# Recognizing a Charged Surface on KhpA

A protein surface rich in arginine poses a particular problem for a binder. Its long, flexible side chains can be held by carboxylates or by flat rings, but burying them without a suitable partner costs them their hydration. The site studied here, on the RNA-binding protein KhpA from Actinomycetota, mixed arginines with acidic residues and glycines that left the backbone exposed.

Target sequence: MSDLAPRAHAVLAHLCTSIVDHPDEVSIETVVDGDKAVRFDVSVHNEDMGRVIGRRGRVASAIRTVVNAAGSTEGVSCKVEFID

Starting antibody Fv: VH: QVQLTESGPGLVAPSQSLSITCTVSGFSLTSYSVHWVRQPPGKGLEWLVVIESDGGTDYNSALKSRLSISKDNSKSQVFLKMNSLQTDDTAMYYCARGYTMSYWGQGTTLTVSS VL: DIELTQSPATLSVTPGDSVSLSCRASQSIDDELHWYQQKSHESPRLLIKYASLRESGIPSRFSGSGSGTDFTLSINSVETEDFGMYFCQQQDSLPYTFGGGTKLEIK

This is the structural model for those sequences.
């Protein structure tokens, strides 16, 4: 099911693993959210949550923007949730 | 389980200063931000301040001259200090965890009255 | 400061009705708009984050839409437990601000 938006998934994985201190703890679950819509549920090491969110949420916002843009090239609406 | 609990003096006279404490459990203050939000009786919500996991802070500019926020990570406590209290500072004061404020305390009432 | 204008101020409905609550921002806030429910004598409860992402544990009858300046919270088939206040909140620009609220009440 990651086949719906493989570029968006790859972009998300790259961004998250590049930002965190524990890249081996990054986990992305793809949840089908409609015919051409997915939600990526991202889990990271708890010490890395601040890194993926960033001050004023700016890192998370940037990640969501880039991933949605990648999804648009695949005709898929992509949402990103960082799981607590 | 994630919990936040506010505590404060309840009743304070005008012009005095107070400190309100948010005690947290089920998470580390080094991993999550904490916000303070207030709500006057029968009215809407006003965001006050945030302290980030790294200790950085951002204040509501309308109140910045009277507010300060700090935390003690080892005690799992966040402190809100407020100077020059006036009667219109009477409100329920909440602390909330996370950028999107997904967990809230039950609130503590502050009444500013002579 | 970004002003959030919620309408209507009060919405009187019968259980089973479907409703939409409006939140309009004074400038673009992209998708940095969150929706809260607050019942009498309770703390706010996060319902929807980033305009459209339902928080874990929130019933599927709640949904959010919009971006930029115009946002909508929809409740399909209102239940008796849904009556209360609904606030929108933006986190695009400091200070973070809340709307004035919409009261959902039984007709």
């Amino acid at each position: 099911m990651s086949d719906l938006a493989p570029r968006a998934h790859a972009v998300l994985a790259h961004l998250c693993t590049s930002i965190v201190d524990h890249p081996d703890e990054v986990s992305i679950e793809t949840v089908v959210d409609g015919d051409k819509a997915v939600r990526f549920d991202v889990s990271v090491h708890n010490e890395d949550m601040g890194r993926v969110i960033g001050r004023r949420g700016r890192v998370a916002s940037a990640i969501r923007t880039v991933v949605n843009a990648a999804g648009s090239t695949e005709g898929v609406s992509c949402k990103v949730e960082f799981i607590d | 389980q994630v919990q936040l609990t506010e505590s404060g003096p309840g009743l304070v006279a005008p012009s005095q200063s107070l400190s309100i404490t948010c005690t947290v459990s089920g998470f580390s203050l080094t991993s999550y931000s904490v916000h303070w939000v207030r709500q006057p009786p029968g009215k809407g919500l006003e965001w006050l301040v945030v302290i980030e996991s790294d200790g950085g802070t951002d204040y509501n500019s309308a109140l910045k001259s009277r507010l300060s926020i700090s935390k003690d990570n080892s005690k799992s406590q966040v402190f809100l200090k407020m100077n020059s209290l006036q009667t219109d500072d009477t409100a329920m004061y909440y602390c909330a965890r996370g950028y999107t404020m997904s967990y809230w305390g039950q609130g503590t009432t502050l009444t500013v009255s002579s | 400061d970004i002003e959030l204008t919620q309408s209507p101020a009060t919405l009187s409905v019968t259980p089973g009705d479907s409703v939409s609550l409006s939140c309009r921002a004074s400038q673009s806030i992209d998708d940095e708009l969150h929706w809260y429910q607050q019942k009498s004598h309770e703390s706010p409860r996060l319902l929807i984050k980033y305009a459209s992402l339902r928080e874990s544990g929130i019933p599927s009858r709640f949904s959010g839409s919009g971006s930029g300046t115009d946002f909508t919270l929809s409740i399909n088939s209102v239940e008796t437990e849904d009556f209360g206040m609904y606030f929108c909140q933006q986190q695009d620009s400091l200070p973070y601000t809340f709307g004035g609220g919409t009261k959902l009440e039984i007709k």

Every structure was computed, and every effect on binding came from a model's assessment of the predicted interface rather than from measurement. The prefixes H: and L: mark the antibody's heavy and light chains, each numbered sequentially, and unprefixed residues belong to the target.

At the outset, the heavy chain lay against Asn46, Met49, the loop around Arg55 and Arg56, and Asp84. The light chain met helical Arg64 and the strands bearing Arg39, Lys79 and Glu81. Each round was built on the running best and compared with it.

## Round 1. H:Asp58

Replacing H:aspartate 58 with tyrosine, in CDR-H2, was computed to be strongly unfavorable. The aspartate had formed salt bridges with Arg55 and Arg56, whereas the variant could not be placed reliably on the target. A neutral ring apparently could not substitute for that charge pairing, and the starting design remained the running best.

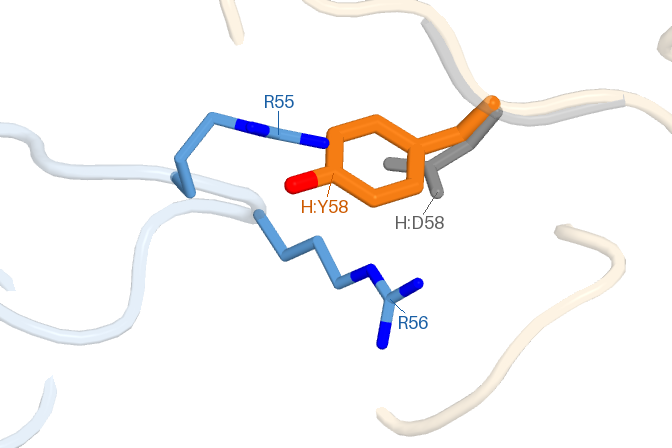
H:aspartate 58 to tyrosine, laid onto the earlier pose near Arg55 and Arg56, with the old side chain gray, the new one orange and target residues blue. Dashes in these pictures mark polar contacts in a single prediction; the text goes by what most predictions agree on, which may be fewer bonds.

## Round 2. H:Ser31, H:Ser53 and H:Tyr99

This round changed H:serine 31 to histidine, H:serine 53 to tyrosine and H:tyrosine 99 to glutamine. Predicted affinity rose sharply.

In CDR-H1, H:His31 exchanged a hydrogen bond to the Asn46 backbone for packing against Asn46 and Glu47. H:Tyr53 covered Gly50, which serine had only grazed. In CDR-H3, H:Gln99 preserved the tyrosine's contacts with Ile53, Arg56 and Gly57 and extended its backbone hydrogen bonding from Arg56 to Gly57, a role well suited to a flexible amide. Arg55 also switched its salt bridge from H:Asp58 to H:Asp54. The replacements could not be credited separately, and all were carried forward.

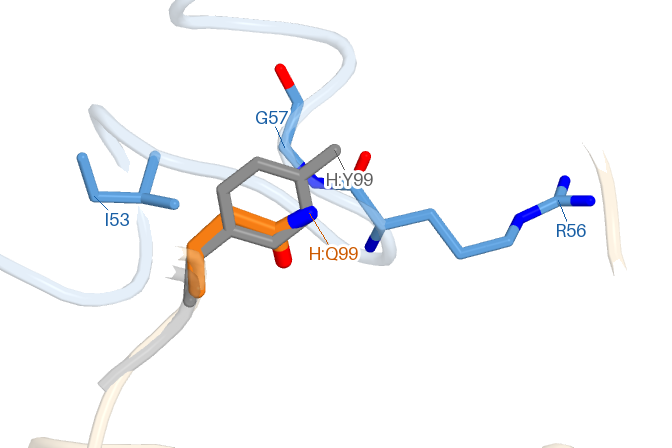
H:tyrosine 99 to glutamine beside Ile53, Arg56 and Gly57.

## Round 3. H:Arg97, L:Lys49 and L:Leu94

Changing H:arginine 97 to glutamine, L:lysine 49 to glutamine and L:leucine 94 to phenylalanine brought a large predicted loss. H:Arg97 had paired with Asp84, framework residue L:Lys49 had paired with Glu81, and L:Leu94 had rested against Arg56. No dependable pose emerged. Neutralizing the partners of the target's acids was a plausible cause, and the set was discarded.

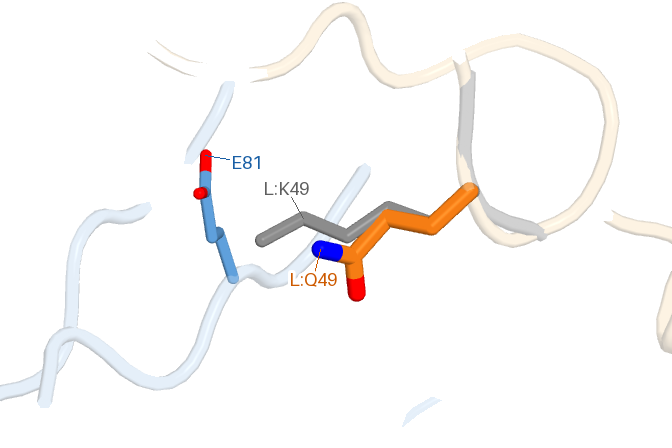
L:lysine 49 to glutamine near Glu81, laid onto the earlier pose.

## Round 4. H:Tyr32, H:Glu52, H:Arg97 and L:Leu53

The replacements were H:tyrosine 32 to glutamate, H:glutamate 52 to aspartate, H:arginine 97 to proline and L:leucine 53 to tryptophan. The modelled interface deteriorated badly, and none was kept.

Proline gave up the salt bridge to Asp84, while H:Glu32 lost the ring's packing on Met49 and Asp84. H:Gln99 also let go of Arg56. H:Asp52 retained the glutamate's contacts, and L:Trp53 left Arg39 to lie against Arg64, Lys79 and Val80. New contacts, including those of H:His31, seemingly could not offset the losses around Asp84 and the loop.

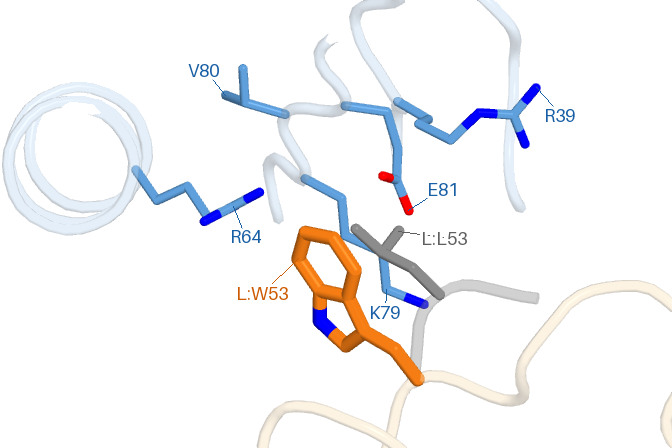
L:leucine 53 to tryptophan among Arg39, Arg64, Lys79, Val80 and Glu81.

## Round 5. H:Ser102, L:Asp31 and L:Ser52

Predicted affinity fell on changing H:serine 102 to glycine, L:aspartate 31 to asparagine and L:serine 52 to alanine. Both L:Asn31 and its unchanged neighbor L:Glu32 lacked the earlier salt bridges to Arg64, although L:Tyr50 gained a hydrogen bond to it. Alanine had no hydroxyl to offer Lys79, and H:Gly102 and H:Tyr32 lost touch with Asp84. The loss of polar partners probably explained the result, and the running best stood.

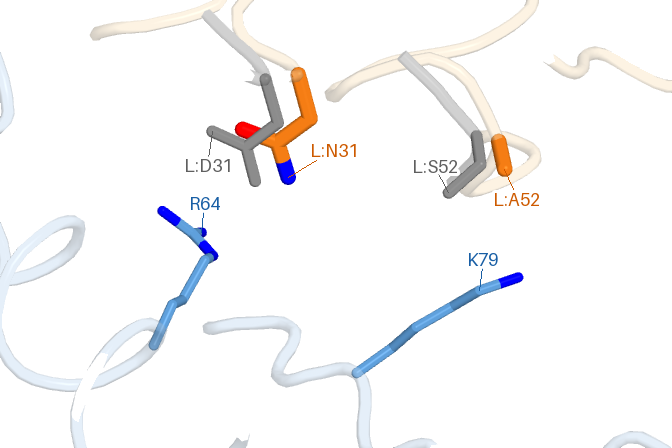
L:serine 52 to alanine and L:aspartate 31 to asparagine, with Arg64 and Lys79.

## Round 6. H:Ser102

The lone replacement of H:serine 102 with asparagine was computed to be favorable. Serine had scarcely reached Asp84 from CDR-H3, whereas asparagine hydrogen-bonded to it. The longer side chain presumably brought a donor within range of the acid, and H:Asn102 entered the running best.

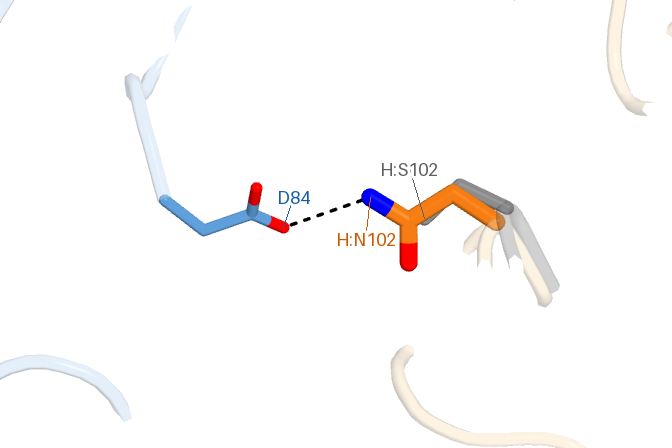
H:serine 102 to asparagine beside Asp84.

## Round 7. CDR-H2

This round changed H:glutamate 52 to threonine, H:tyrosine 53 to proline, H:aspartate 54 to lysine and H:glycine 56 to alanine. A severe predicted loss followed, with no trustworthy pose, and the variant was dropped.

H:Glu52 had contacted Arg55 and the Arg56 backbone, H:Tyr53 had covered Gly50, and H:Asp54 had paired with Arg55. Lysine probably introduced repulsion, while proline and the loss of glycine may have distorted the antibody loop.

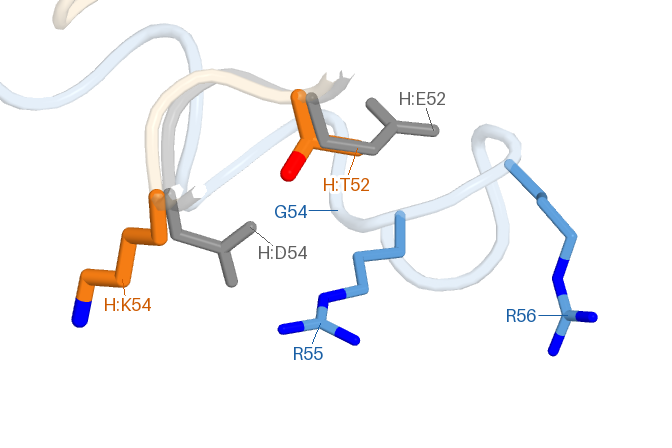
H:aspartate 54 to lysine and H:glutamate 52 to threonine, laid onto the earlier pose near Gly54, Arg55 and Arg56.

## Round 8. L:Glu32, L:Leu94 and L:Tyr96

With L:glutamate 32 changed to asparagine, L:leucine 94 to tyrosine and L:tyrosine 96 to valine, the modelled interface deteriorated. The short, neutral L:Asn32 only brushed Ser61 and Arg64, where glutamate had supplied a hydrogen bond and a salt bridge, respectively. L:Tyr94 still lay against Arg56, but L:Val96 made no lasting contact and H:Asp58 lost its packing there. The missing carboxylate was the likeliest cause. The running best was unchanged.

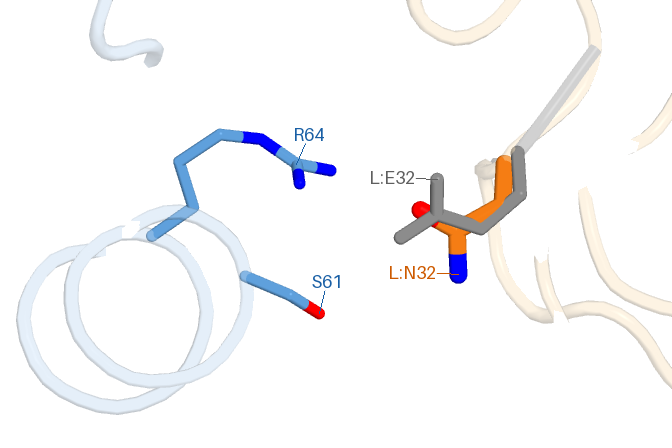
L:glutamate 32 to asparagine beside Ser61 and Arg64.

## Round 9. H:Tyr32, H:Asp58, H:Tyr103 and L:Asp31

Replacing H:tyrosine 32 with valine, H:aspartate 58 with glutamine, H:tyrosine 103 with methionine and L:aspartate 31 with lysine made predicted affinity fall steeply. The set removed the ring against Met49 and Asp84, neutralized a partner of Arg56 and reversed a charge facing Arg64. H:Tyr103 had been only marginally involved. Because the pose was uncertain, the damage could not be apportioned, and nothing was retained.

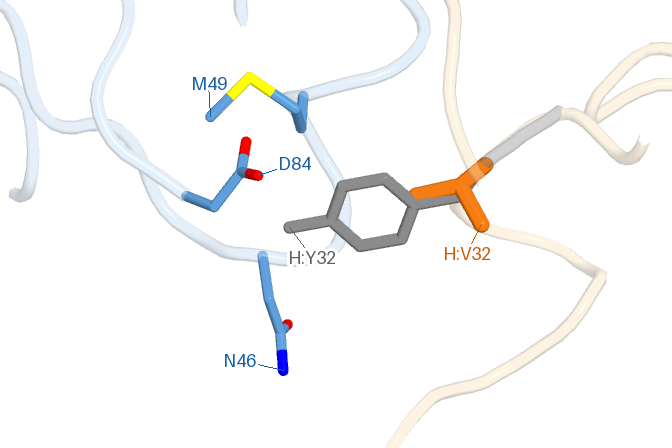
H:tyrosine 32 to valine, with Asn46, Met49 and Asp84.

## Round 10. H:Tyr32

Changing H:tyrosine 32 to tryptophan left predicted affinity essentially level. The indole packed against Met49 and Asp84 as the phenol had, suggesting that either aromatic ring sufficed and extra bulk added little. Tyrosine stayed.

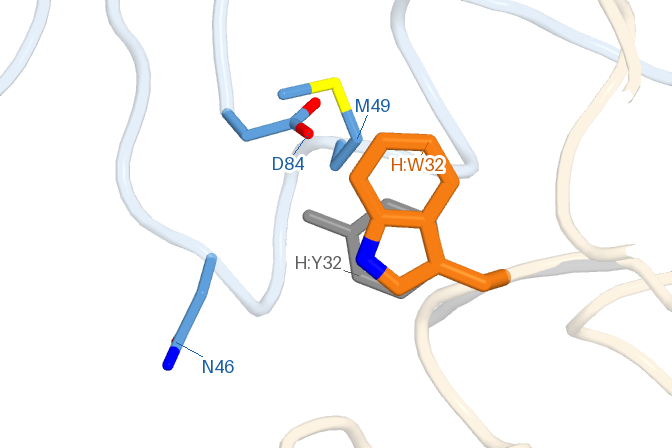
H:tyrosine 32 to tryptophan, with Asn46, Met49 and Asp84.

## Round 11. H:His31, L:Asp31 and L:Ser52

The combination of H:histidine 31 to phenylalanine, L:aspartate 31 to serine and L:serine 52 to proline was computed to be unfavorable and was set aside.

Phenylalanine preserved the packing on Asn46 and Glu47 but not the hydrogen bond to the Asn46 backbone. Proline touched Lys79 without hydrogen bonding, and H:Gln99 lost its bond to the Arg56 backbone. As in round 5, removal of L:Asp31 was accompanied by the loss of L:Glu32's salt bridge to Arg64, hinting that these CDR-L1 acids worked together.

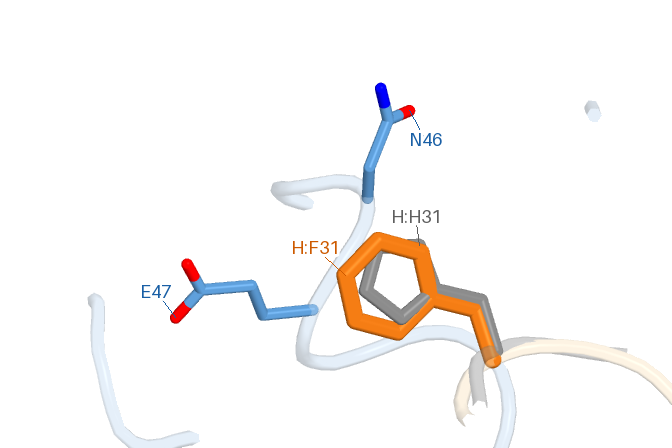
H:histidine 31 to phenylalanine beside Asn46 and Glu47.

## Round 12. H:Asp58, H:Asn102, H:Tyr103 and L:Leu53

This round changed H:aspartate 58 to glutamate, H:asparagine 102 to serine, H:tyrosine 103 to lysine and L:leucine 53 to aspartate. The predicted loss was large, and the running best held.

H:Glu58 kept its charge yet lost the salt bridge to Arg56, implying that side-chain length mattered too. H:Ser102 surrendered the hydrogen bond to Asp84, and H:Lys103 found no stable partner. L:Asp53 paired with Lys79 but no longer packed against Arg39, an exchange that did not rescue the set.

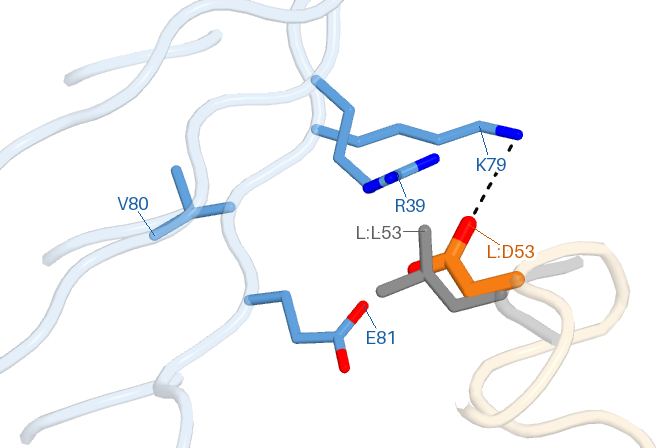
L:leucine 53 to aspartate among Arg39, Lys79, Val80 and Glu81.

## Round 13. H:His31

The replacement of H:histidine 31 with aspartate was computed to be about neutral. Packing on Asn46 and the backbone-to-backbone hydrogen bond with Gly50 persisted, while the Glu47 contact and the bond to the Asn46 backbone disappeared. Elsewhere, L:Asp92 gained a backbone hydrogen bond to Arg58. The position appeared tolerant, perhaps because its main chain did part of the work. Histidine was retained.

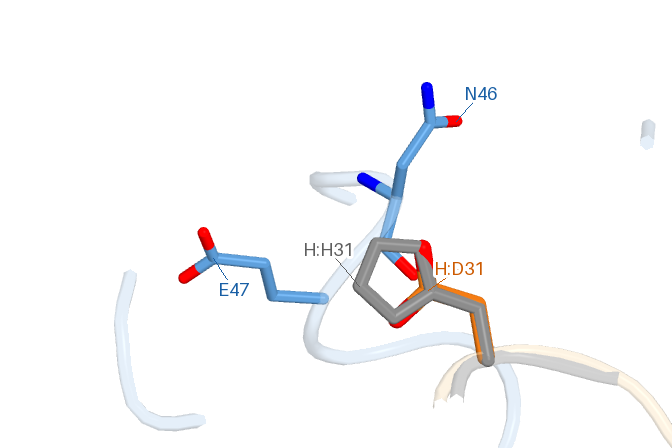
H:histidine 31 to aspartate beside Asn46 and Glu47.

## Round 14. H:Tyr53, H:Gly56, L:Asp30 and L:Gln91

Changing H:tyrosine 53 to tryptophan, H:glycine 56 to tryptophan, L:aspartate 30 to glycine and L:glutamine 91 to aspartate improved the modelled interface.

H:Trp53 spread from Gly50 onto Gly54 and Arg55, and H:Trp56 packed against Arg55, which glycine had hardly touched. Broad indole rings suit both exposed backbone and arginine's flat cationic group, so they plausibly contributed, though neither was tested alone. L:Asp91 lay at the fringe of Arg56 and Arg58, and L:Gly30, like its predecessor, made no persistent contact. All were carried forward.

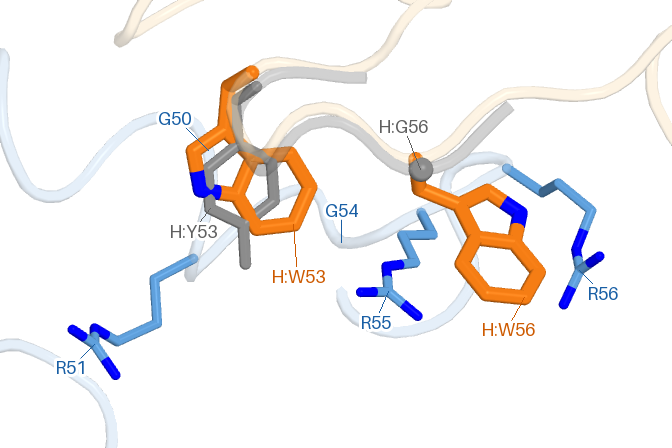
H:tyrosine 53 to tryptophan and H:glycine 56 to tryptophan, with Gly50, Arg51, Gly54, Arg55 and Arg56.

## Round 15. L:Leu53

Predicted affinity fell when L:leucine 53 was changed to arginine. The new CDR-L2 side chain stayed against Lys79 and formed a salt bridge with Glu81, but left Arg39. Meanwhile, L:Lys49 lost its packing on Glu81 and L:Asp31 its salt bridge to Arg64. The new ion pair apparently cost more in surrounding contacts than it returned, so leucine remained.

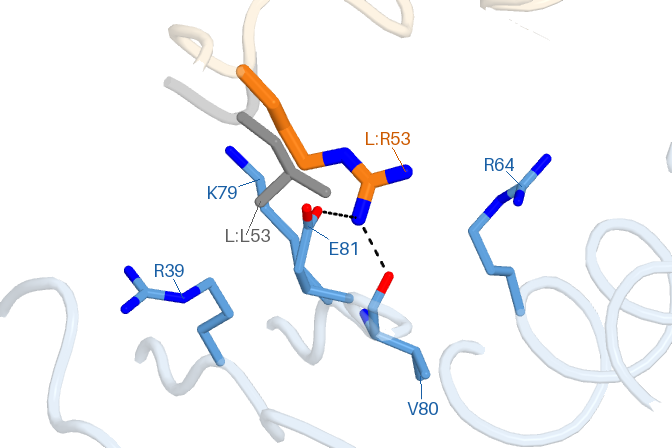
L:leucine 53 to arginine among Arg39, Arg64, Lys79, Val80 and Glu81.

## Round 16. H:His31, H:Glu52 and H:Asn102

Replacing H:histidine 31 with serine, H:glutamate 52 with tryptophan and H:asparagine 102 with serine gave a predicted loss, and the set was not adopted.

H:Ser31 hydrogen-bonded to the Asn46 backbone but lacked histidine's packing. H:Trp52 lay against Arg55 and Arg56 without glutamate's bond to the Arg56 backbone. Asp84 lost both its hydrogen bond from H:Asn102 and its packing with H:Tyr32. Given round 6, the return to H:Ser102 probably accounted for some of the decline.

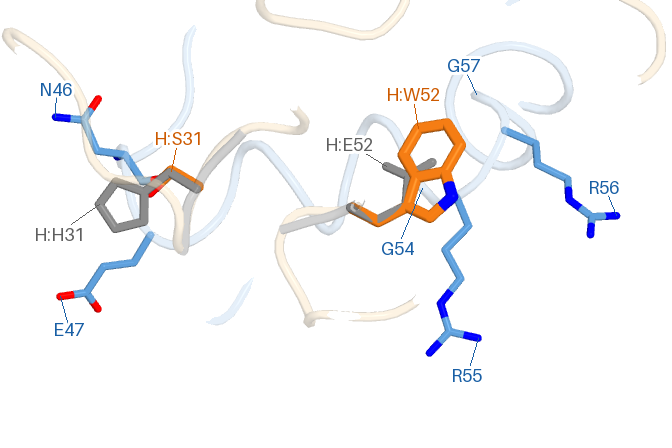
H:histidine 31 to serine and H:glutamate 52 to tryptophan, with Asn46, Glu47 and the segment from Gly54 to Gly57.

## What the target wanted from a binder

The best design overall came from round 14 and combined the replacements of rounds 2, 6 and 14. Its interface was modelled with confidence, and its predicted affinity was far above that of the starting antibody.

Final design: VH: QVQLTESGPGLVAPSQSLSITCTVSGFSLTHYSVHWVRQPPGKGLEWLVVIEWDGWTDYNSALKSRLSISKDNSKSQVFLKMNSLQTDDTAMYYCARGQTMNYWGQGTTLTVSS VL: DIELTQSPATLSVTPGDSVSLSCRASQSIGDELHWYQQKSHESPRLLIKYASLRESGIPSRFSGSGSGTDFTLSINSVETEDFGMYFCQQDDSLPYTFGGGTKLEIK

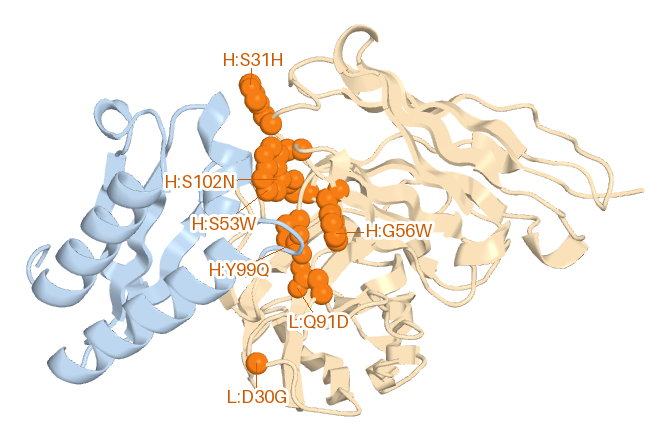
The final complex, with the target pale blue, the binder pale orange and side chains that differed from the start as orange spheres.

Around the Arg55 and Arg56 loop, the predictions favored carboxylates at H:Glu52, H:Asp54 and H:Asp58, broad rings at H:Trp53 and H:Trp56, and an amide at H:Gln99 to engage the backbone. At Asp84 they favored the positive H:Arg97, the donor H:Asn102 and an aromatic residue at H:32 that also covered Met49. Position H:31 was more permissive.

On the light chain, they favored the acids L:Asp31 and L:Glu32 facing Arg64, L:Lys49 opposite Glu81, a hydroxyl at L:Ser52 for Lys79, and the nonpolar L:Leu53 against Arg39 and Lys79. Many of these preferences were inferred from grouped replacements, and only those at H:Asp58, H:Asn102 and L:Leu53 had support from single changes.

The predictions argued against neutralizing or reversing paired charges, lengthening H:Asp58, trading polar contacts for bulk, and adding a salt bridge at the expense of neighboring contacts.